Engineer: The target is a thioredoxin-like fold domain-containing protein from Chloroflexota: MKRSQSGFEQRRVYRRLRMLQIKVFGTTPPCANCKRAEVQAQKAADQFPGQVEVVKLDALGAEAEQFGLVTTPLVVVDEKVIGAGKVVPAERLISIIEKYIGAV

The starting nanobody is: QVQLQESGGGLVQAGGSLRLSCAASGRTDGLYAMAWFRQTPGKEREFVAAIIWSDGRTLYADSVKGRLTISRGNAKNTVSLQMNVLKPDDTAVYYCAAFAIYDGSASIYWGQGTQVTVSS

The two are predicted to dock like this:
């Protein structure tokens, strides 16, 4: 038996799970290195069209609470801290994302 | 760099009140926020409260809401922590922290800490 509605819902769930987020936490307005980190994150996300998005967040906002008060920029890929207080190059983000997407 | 000095700690009976103060000095032009953390032996520092310098917005840990209040002090670059209805579990070293932007990044800078002891 085929459950087309269930299958459609599973594909939508997988797409949401596959829409990987690069979270860049910074000050508001963004600090200089926060801006640079956002540029690098966008360069990385551009290599995975439709699969990766960049999200800009405040380091003192609700979503940062799980990471504590940290240095900015704080760069997080799917809840894992990739860099704190430094600009993570797009090349490193691409490598990390390739491993993550390949494991799903 | 910014330098921080806490004051106002001490011994108080449960149910009592205490007011902590922290003054920021040195390089204060990069201040983005000031905060209080606390630490008991054997544990990591725990966030208590913060105030955003630009707009006065405050943030609190759930464990202290309604009892502890952060505010800007009367003196320049000063914050206070009003502590009411104190419990023995509030016993800790309280650290003032500054979230300051230097050289394009924000970092956390710490004071020396002030002891608060709440007796039963």

Analyst: Every structure and change in binding discussed here is predicted rather than measured.

Engineer: What do the binder mutations Y32K and R57S do?

Analyst: In CDR1, Y32 rests against target T27 and L60 and hydrogen-bonds to target D58 and the T28 backbone. R57, in CDR2, grazes that same aspartate. The pair is predicted to impair binding severely. No reliable pose emerges, so blaming the lost tyrosine contacts is only an inference.

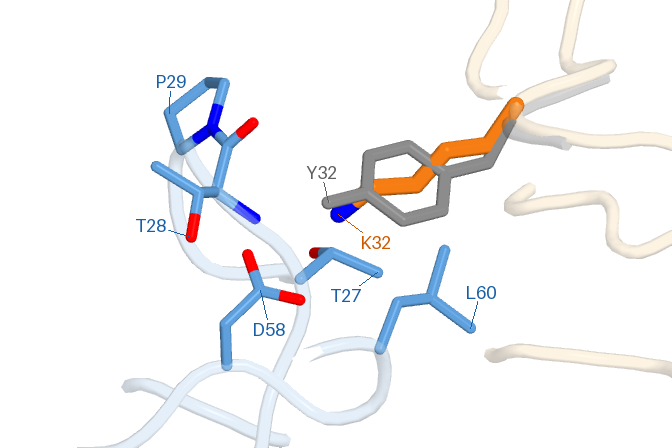
Y32K overlaid on the earlier pose near target T27, T28, D58 and L60, with the old side chain gray, the new one orange and target residues blue. These views use one predicted model apiece and draw its polar contacts as dashes; a bond that most other predictions lack is treated as absent in the text.

Engineer: How about D29S, S105D and A106P?

Analyst: D29 in CDR1 has no lasting contact. In CDR3, S105 hydrogen-bonds to target N33 and the T72 backbone, while A106 pairs its backbone with that threonine's. The calculation strongly disfavors this design and cannot place it confidently. Proline lacks an amide hydrogen and could disrupt the pairing, though the new charge may also matter.

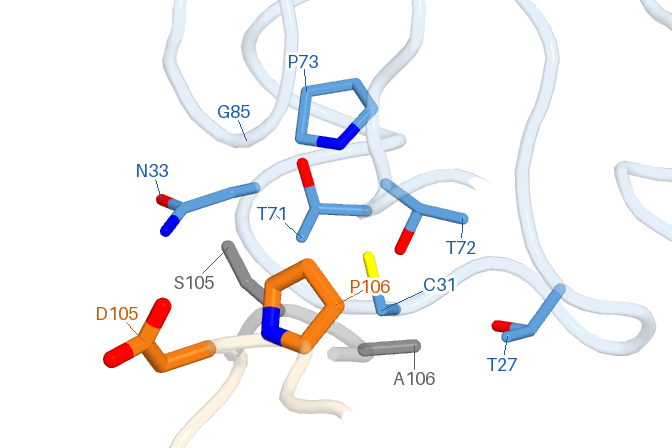
A106P and S105D overlaid on the earlier pose near target N33 and T72.

Engineer: And D103E with I108L, both in CDR3?

Analyst: D103 brushes target N33, and I108 sits against target L69. Binding is predicted to improve, making this the template for further mutations. The E103 backbone hydrogen-bonds to target N33, and L108 keeps the hydrophobic contact. Either could be seating the loop better.

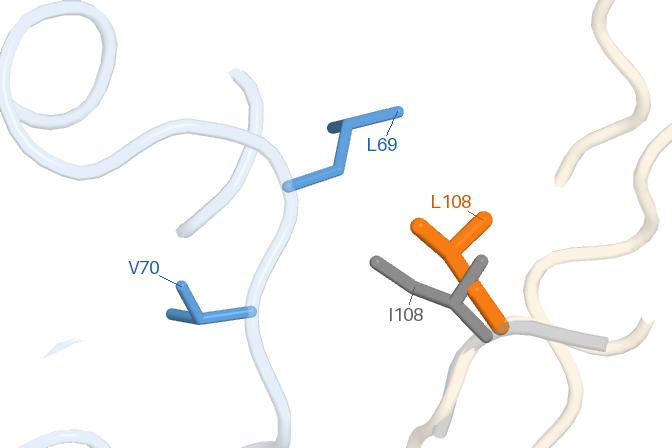
I108L beside target L69 and V70.

Engineer: What about A106G and S107H?

Analyst: A106 packs against target T72 besides bonding to it, and S107 hydrogen-bonds to target T71. The modelled interaction gets stronger, and both mutations are kept. G106 retains the backbone bonds, while H107 only skims target V70 and T71. R57 and S105 gain bonds to the target backbone at T28 and G85 respectively, although Y32 loses target D58 and L60. Glycine's flexibility may let the binder resettle.

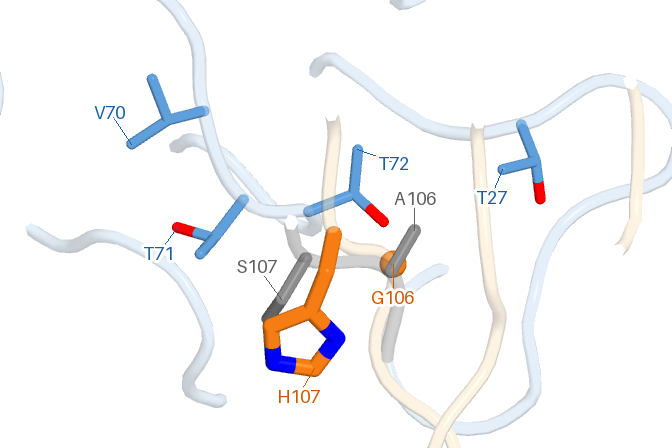
A106G and S107H beside target V70, T71 and T72.

Engineer: What happens with I101G and S105N?

Analyst: I101 in CDR3 touches target C31, and S105 bonds to target N33 and the T72 and G85 backbones. The pair is predicted to be very harmful. G101 makes no steady contact, and N105 packs against target G85 but drops the bond to T72. Hydrogen bonds from Y32, R57 and E103 also vanish, suggesting that the disturbance spreads.

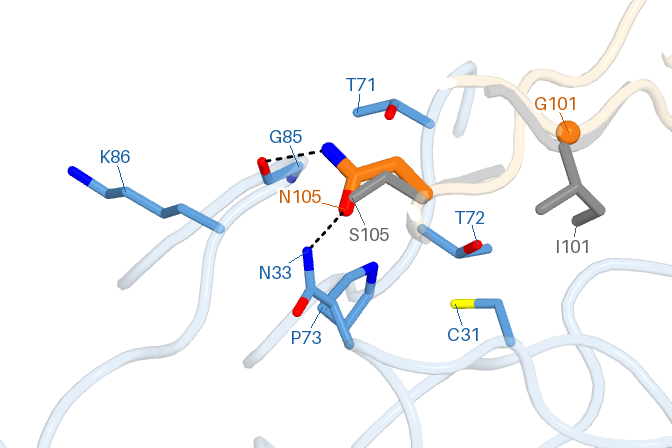
S105N and I101G near target C31, N33, T72 and G85.

Engineer: And E103D with G104S?

Analyst: Both original residues bond to target N33 through their backbones. The modelled interaction gets much weaker. S104 keeps its bond, but the pose shifts, D103 only grazes target N33, and R57 loses target T28. The turn may not accommodate one or both replacements.

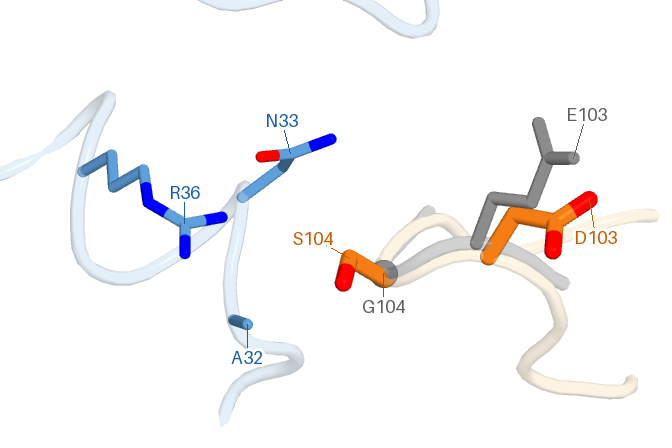
G104S and E103D near target A32, N33 and R36.

Engineer: How do R57F and H107L fare?

Analyst: R57 bonds to the target T28 backbone, and H107 lightly touches target V70 and T71. The calculation heavily disfavors the pair. L107 packs against target T71, but F57 finds no stable partner, so the added packing apparently fails to compensate.

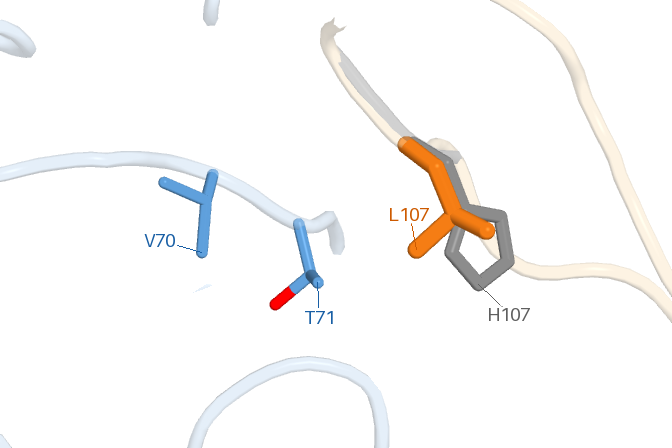
H107L beside target V70 and T71.

Engineer: What about Y32M and F99A?

Analyst: Y32 lies against target T27 and T28, bonding to the latter's backbone. F99 in CDR3 contacts target T27, A59 and T72. These mutations are predicted to impair binding. M32 packs against target T27 and P29, while A99 scarcely reaches the surface. L108 picks up target A59 and L60, probably too little to replace two aromatic rings.

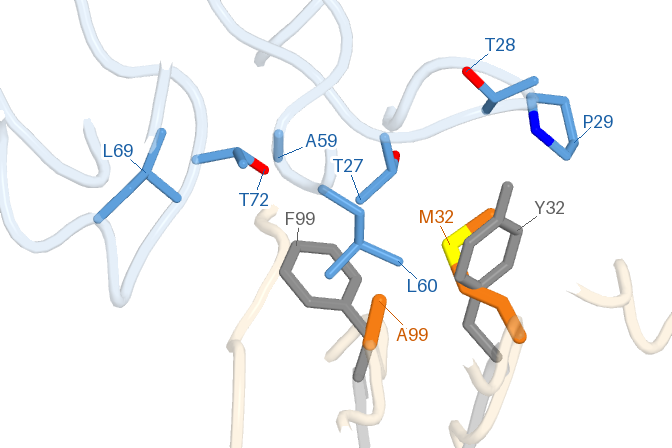
Y32M and F99A near target T27, P29, A59 and L60.

Engineer: And F99L alone?

Analyst: This replaces the ring lying against target T27, A59 and T72. It is predicted to be harmless but no real gain, so the template stays. L99 contacts target T27 and L60, suggesting that a sizeable aliphatic group can stand in for the ring.

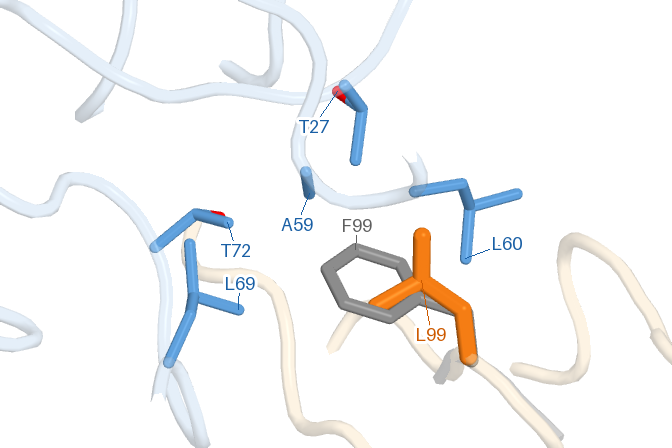
F99L near target T27, A59, L60 and T72.

Engineer: What do Y32V and S105L do?

Analyst: Y32 engages target T27 and T28, and S105 bonds to target N33, T72 and G85. Predicted binding falls sharply, with no dependable pose. Neither new side chain can hydrogen-bond, which is a plausible cause.

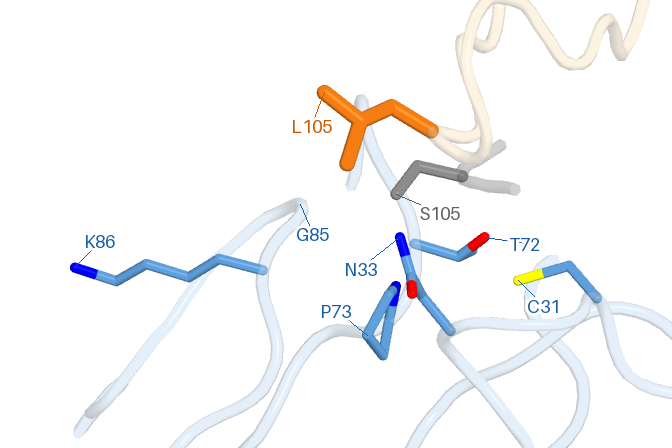
S105L overlaid on the earlier pose near target N33, T72 and G85.

Engineer: Suppose F99L comes with Y102R and S105N?

Analyst: F99 and S105 have the contacts just described, while Y102 in CDR3 has no steady partner. Modelled binding is essentially unchanged, and the template stands. L99 meets target T27 and L60, R102 stays free, and N105 bonds to target N33 and G85. New packing by I101 on target T27 may offset the loss of E103's backbone bond.

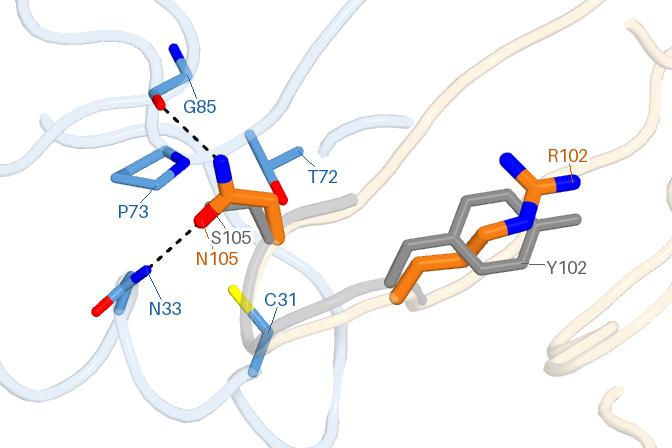
S105N and Y102R with target N33, T72 and G85.

Engineer: What about E103D by itself?

Analyst: E103 bonds to target N33 through its backbone. Shortening the side chain is predicted to be very harmful. That bond survives, but L108 loses its packing and backbone pairing with target V70. The effect may travel through the loop, since the local contacts do not explain it.

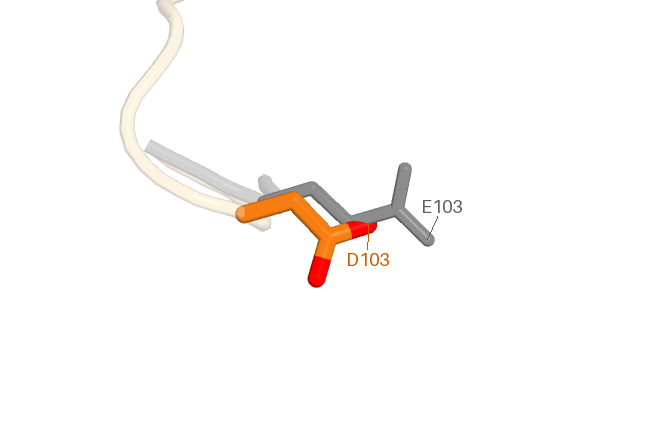
E103D, with no target residue close enough to draw.

Engineer: And F99L, I101G and S105N together?

Analyst: F99 contacts target T27, A59 and T72, I101 touches target C31, and S105 bonds to target N33, T72 and G85. The calculation favors this design, which becomes the template. L99 meets target T27 and L60, G101 has no lasting contact, and N105 bonds to target N33 and G85 while packing against T72 and G85. Framework residues F37 and F47 gain contacts, although Y32, R57 and E103 lose hydrogen bonds.

Only F99L separates this from the strongly disfavored I101G and S105N design, yet alone it is neutral. Perhaps the smaller leucine lets the altered loop settle.

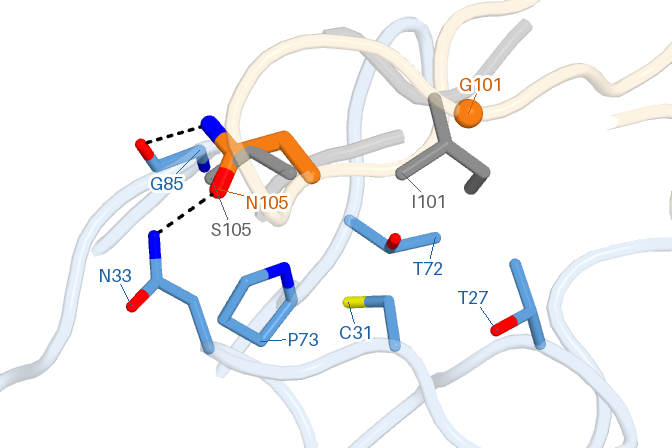
S105N and I101G near target C31, N33, T72 and G85.

Engineer: How about N105H and L108V?

Analyst: N105 bridges target N33, T72 and G85. L108 lies against target L69 and V70, pairing backbones with the valine. The modelled interaction weakens greatly, leaving no trustworthy pose. Histidine may be too bulky, or the new valine too short.

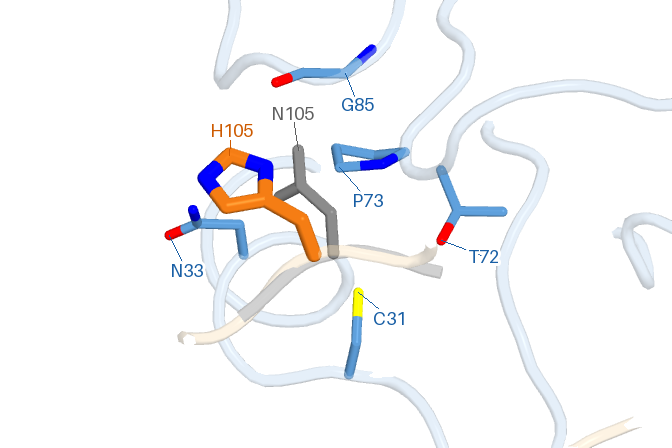
N105H near target N33, T72 and G85.

Engineer: What does R57N do?

Analyst: In this template, R57 forms a salt bridge with target D58. The mutation is predicted to be helpful and is carried forward. N57 has no steady partner, so the contacts do not explain the gain. Possibly the bridge does not repay the cost of desolvating and immobilizing arginine.

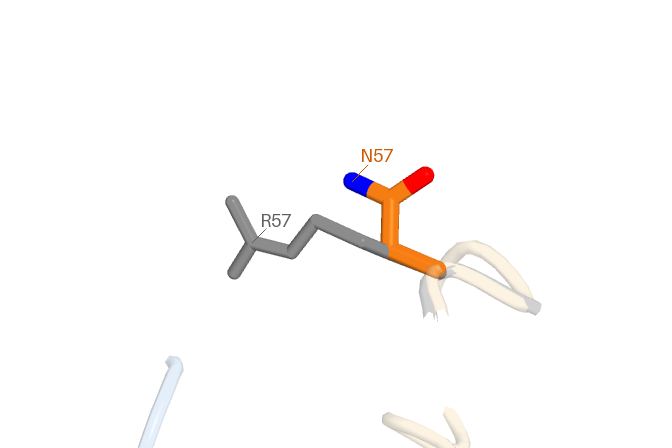
R57N with the old binder overlaid on the new pose and no target residue close enough to draw.

Engineer: And S54Y with G104V?

Analyst: S54 in CDR2 brushes target P29, and G104 bonds backbone to backbone with target A32 and N33. The design is strongly disfavored by the calculation, and its placement is uncertain. A branched side chain may crowd that close approach, though the tyrosine could also interfere.

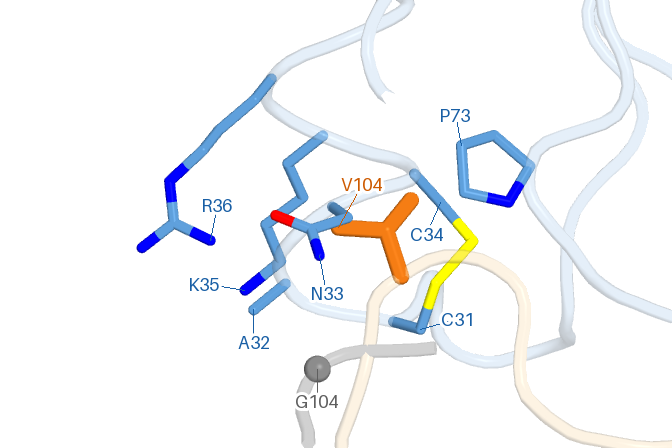
G104V overlaid on the earlier pose near target A32, N33 and C34.

Engineer: What about Y32S, N105I and G106S?

Analyst: Y32 now covers target T27, P29 and C31, N105 bonds to target N33 and G85, and G106 pairs with target T72. The mutations are predicted to impair binding greatly, and no convincing pose results. Lost aromatic packing, lost polar bonds and crowding could each contribute.

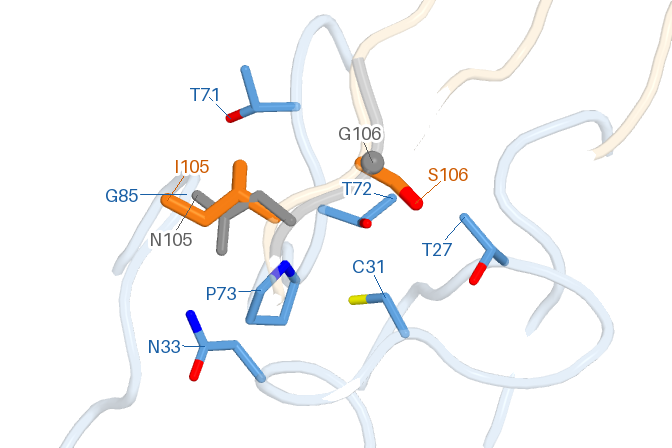
G106S and N105I overlaid on the earlier pose near target N33, T72 and G85.

Engineer: And G104S with N105H?

Analyst: G104 holds the backbone of target A32 and N33, while N105 spans target N33, T72 and G85. Modelled binding gets far weaker, without a reliable pose. Both replacements add bulk where there is probably little room.

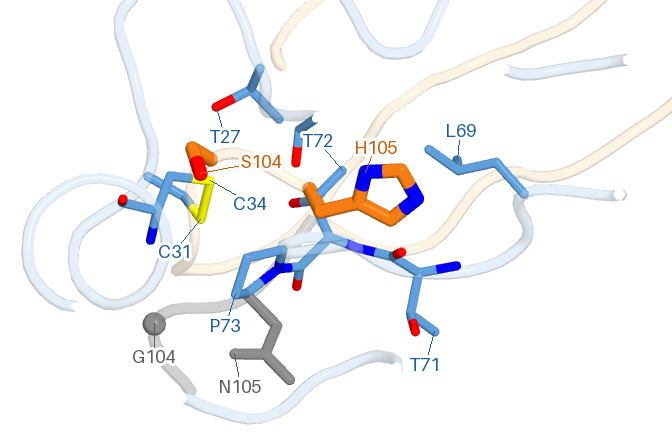
N105H and G104S overlaid on the earlier pose near target C31, C34, T72 and P73.

Engineer: Which design is best overall?

Analyst: The one carrying R57N, F99L, I101G, D103E, S105N, A106G, S107H and I108L. It is predicted to bind far better than the start, with a confidently modelled interface: QVQLQESGGGLVQAGGSLRLSCAASGRTDGLYAMAWFRQTPGKEREFVAAIIWSDGNTLYADSVKGRLTISRGNAKNTVSLQMNVLKPDDTAVYYCAALAGYEGNGHLYWGQGTQVTVSS

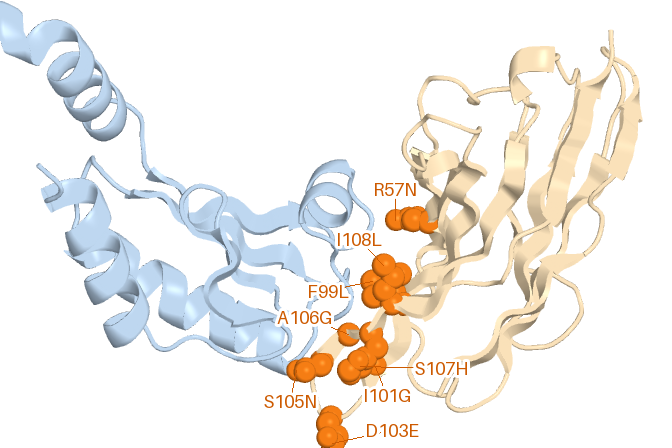
The final complex, with the target pale blue, the binder pale orange and side chains that differ from the start as orange spheres.

Engineer: What does this target want from a binder?

Analyst: The predictions favor a CDR3 that pairs with the target's backbone: G104 with target A32 and N33, G106 with target T72, and L108 with target V70. They favor a compact hydrogen-bonding side chain at binder position 105, reaching target N33 and G85. Hydrophobic packing surrounds these bonds, with Y32 on target T27, P29 and C31, L99 on target T27 and A59, and L108 on target L69 and V70. Binder I52 and F37 add packing on target T28 and L60 respectively, and R45 forms a salt bridge with target E65.

Glutamate is favored over aspartate at binder position 103, and asparagine over arginine at 57, though neither holds the target in the final model. Designs that replace Y32, enlarge G104, or put aspartate, histidine or an aliphatic residue at 105 are all disfavored, although those mutations always come with others. Combinations need judging as a whole, since I101G with S105N is favored only alongside L99.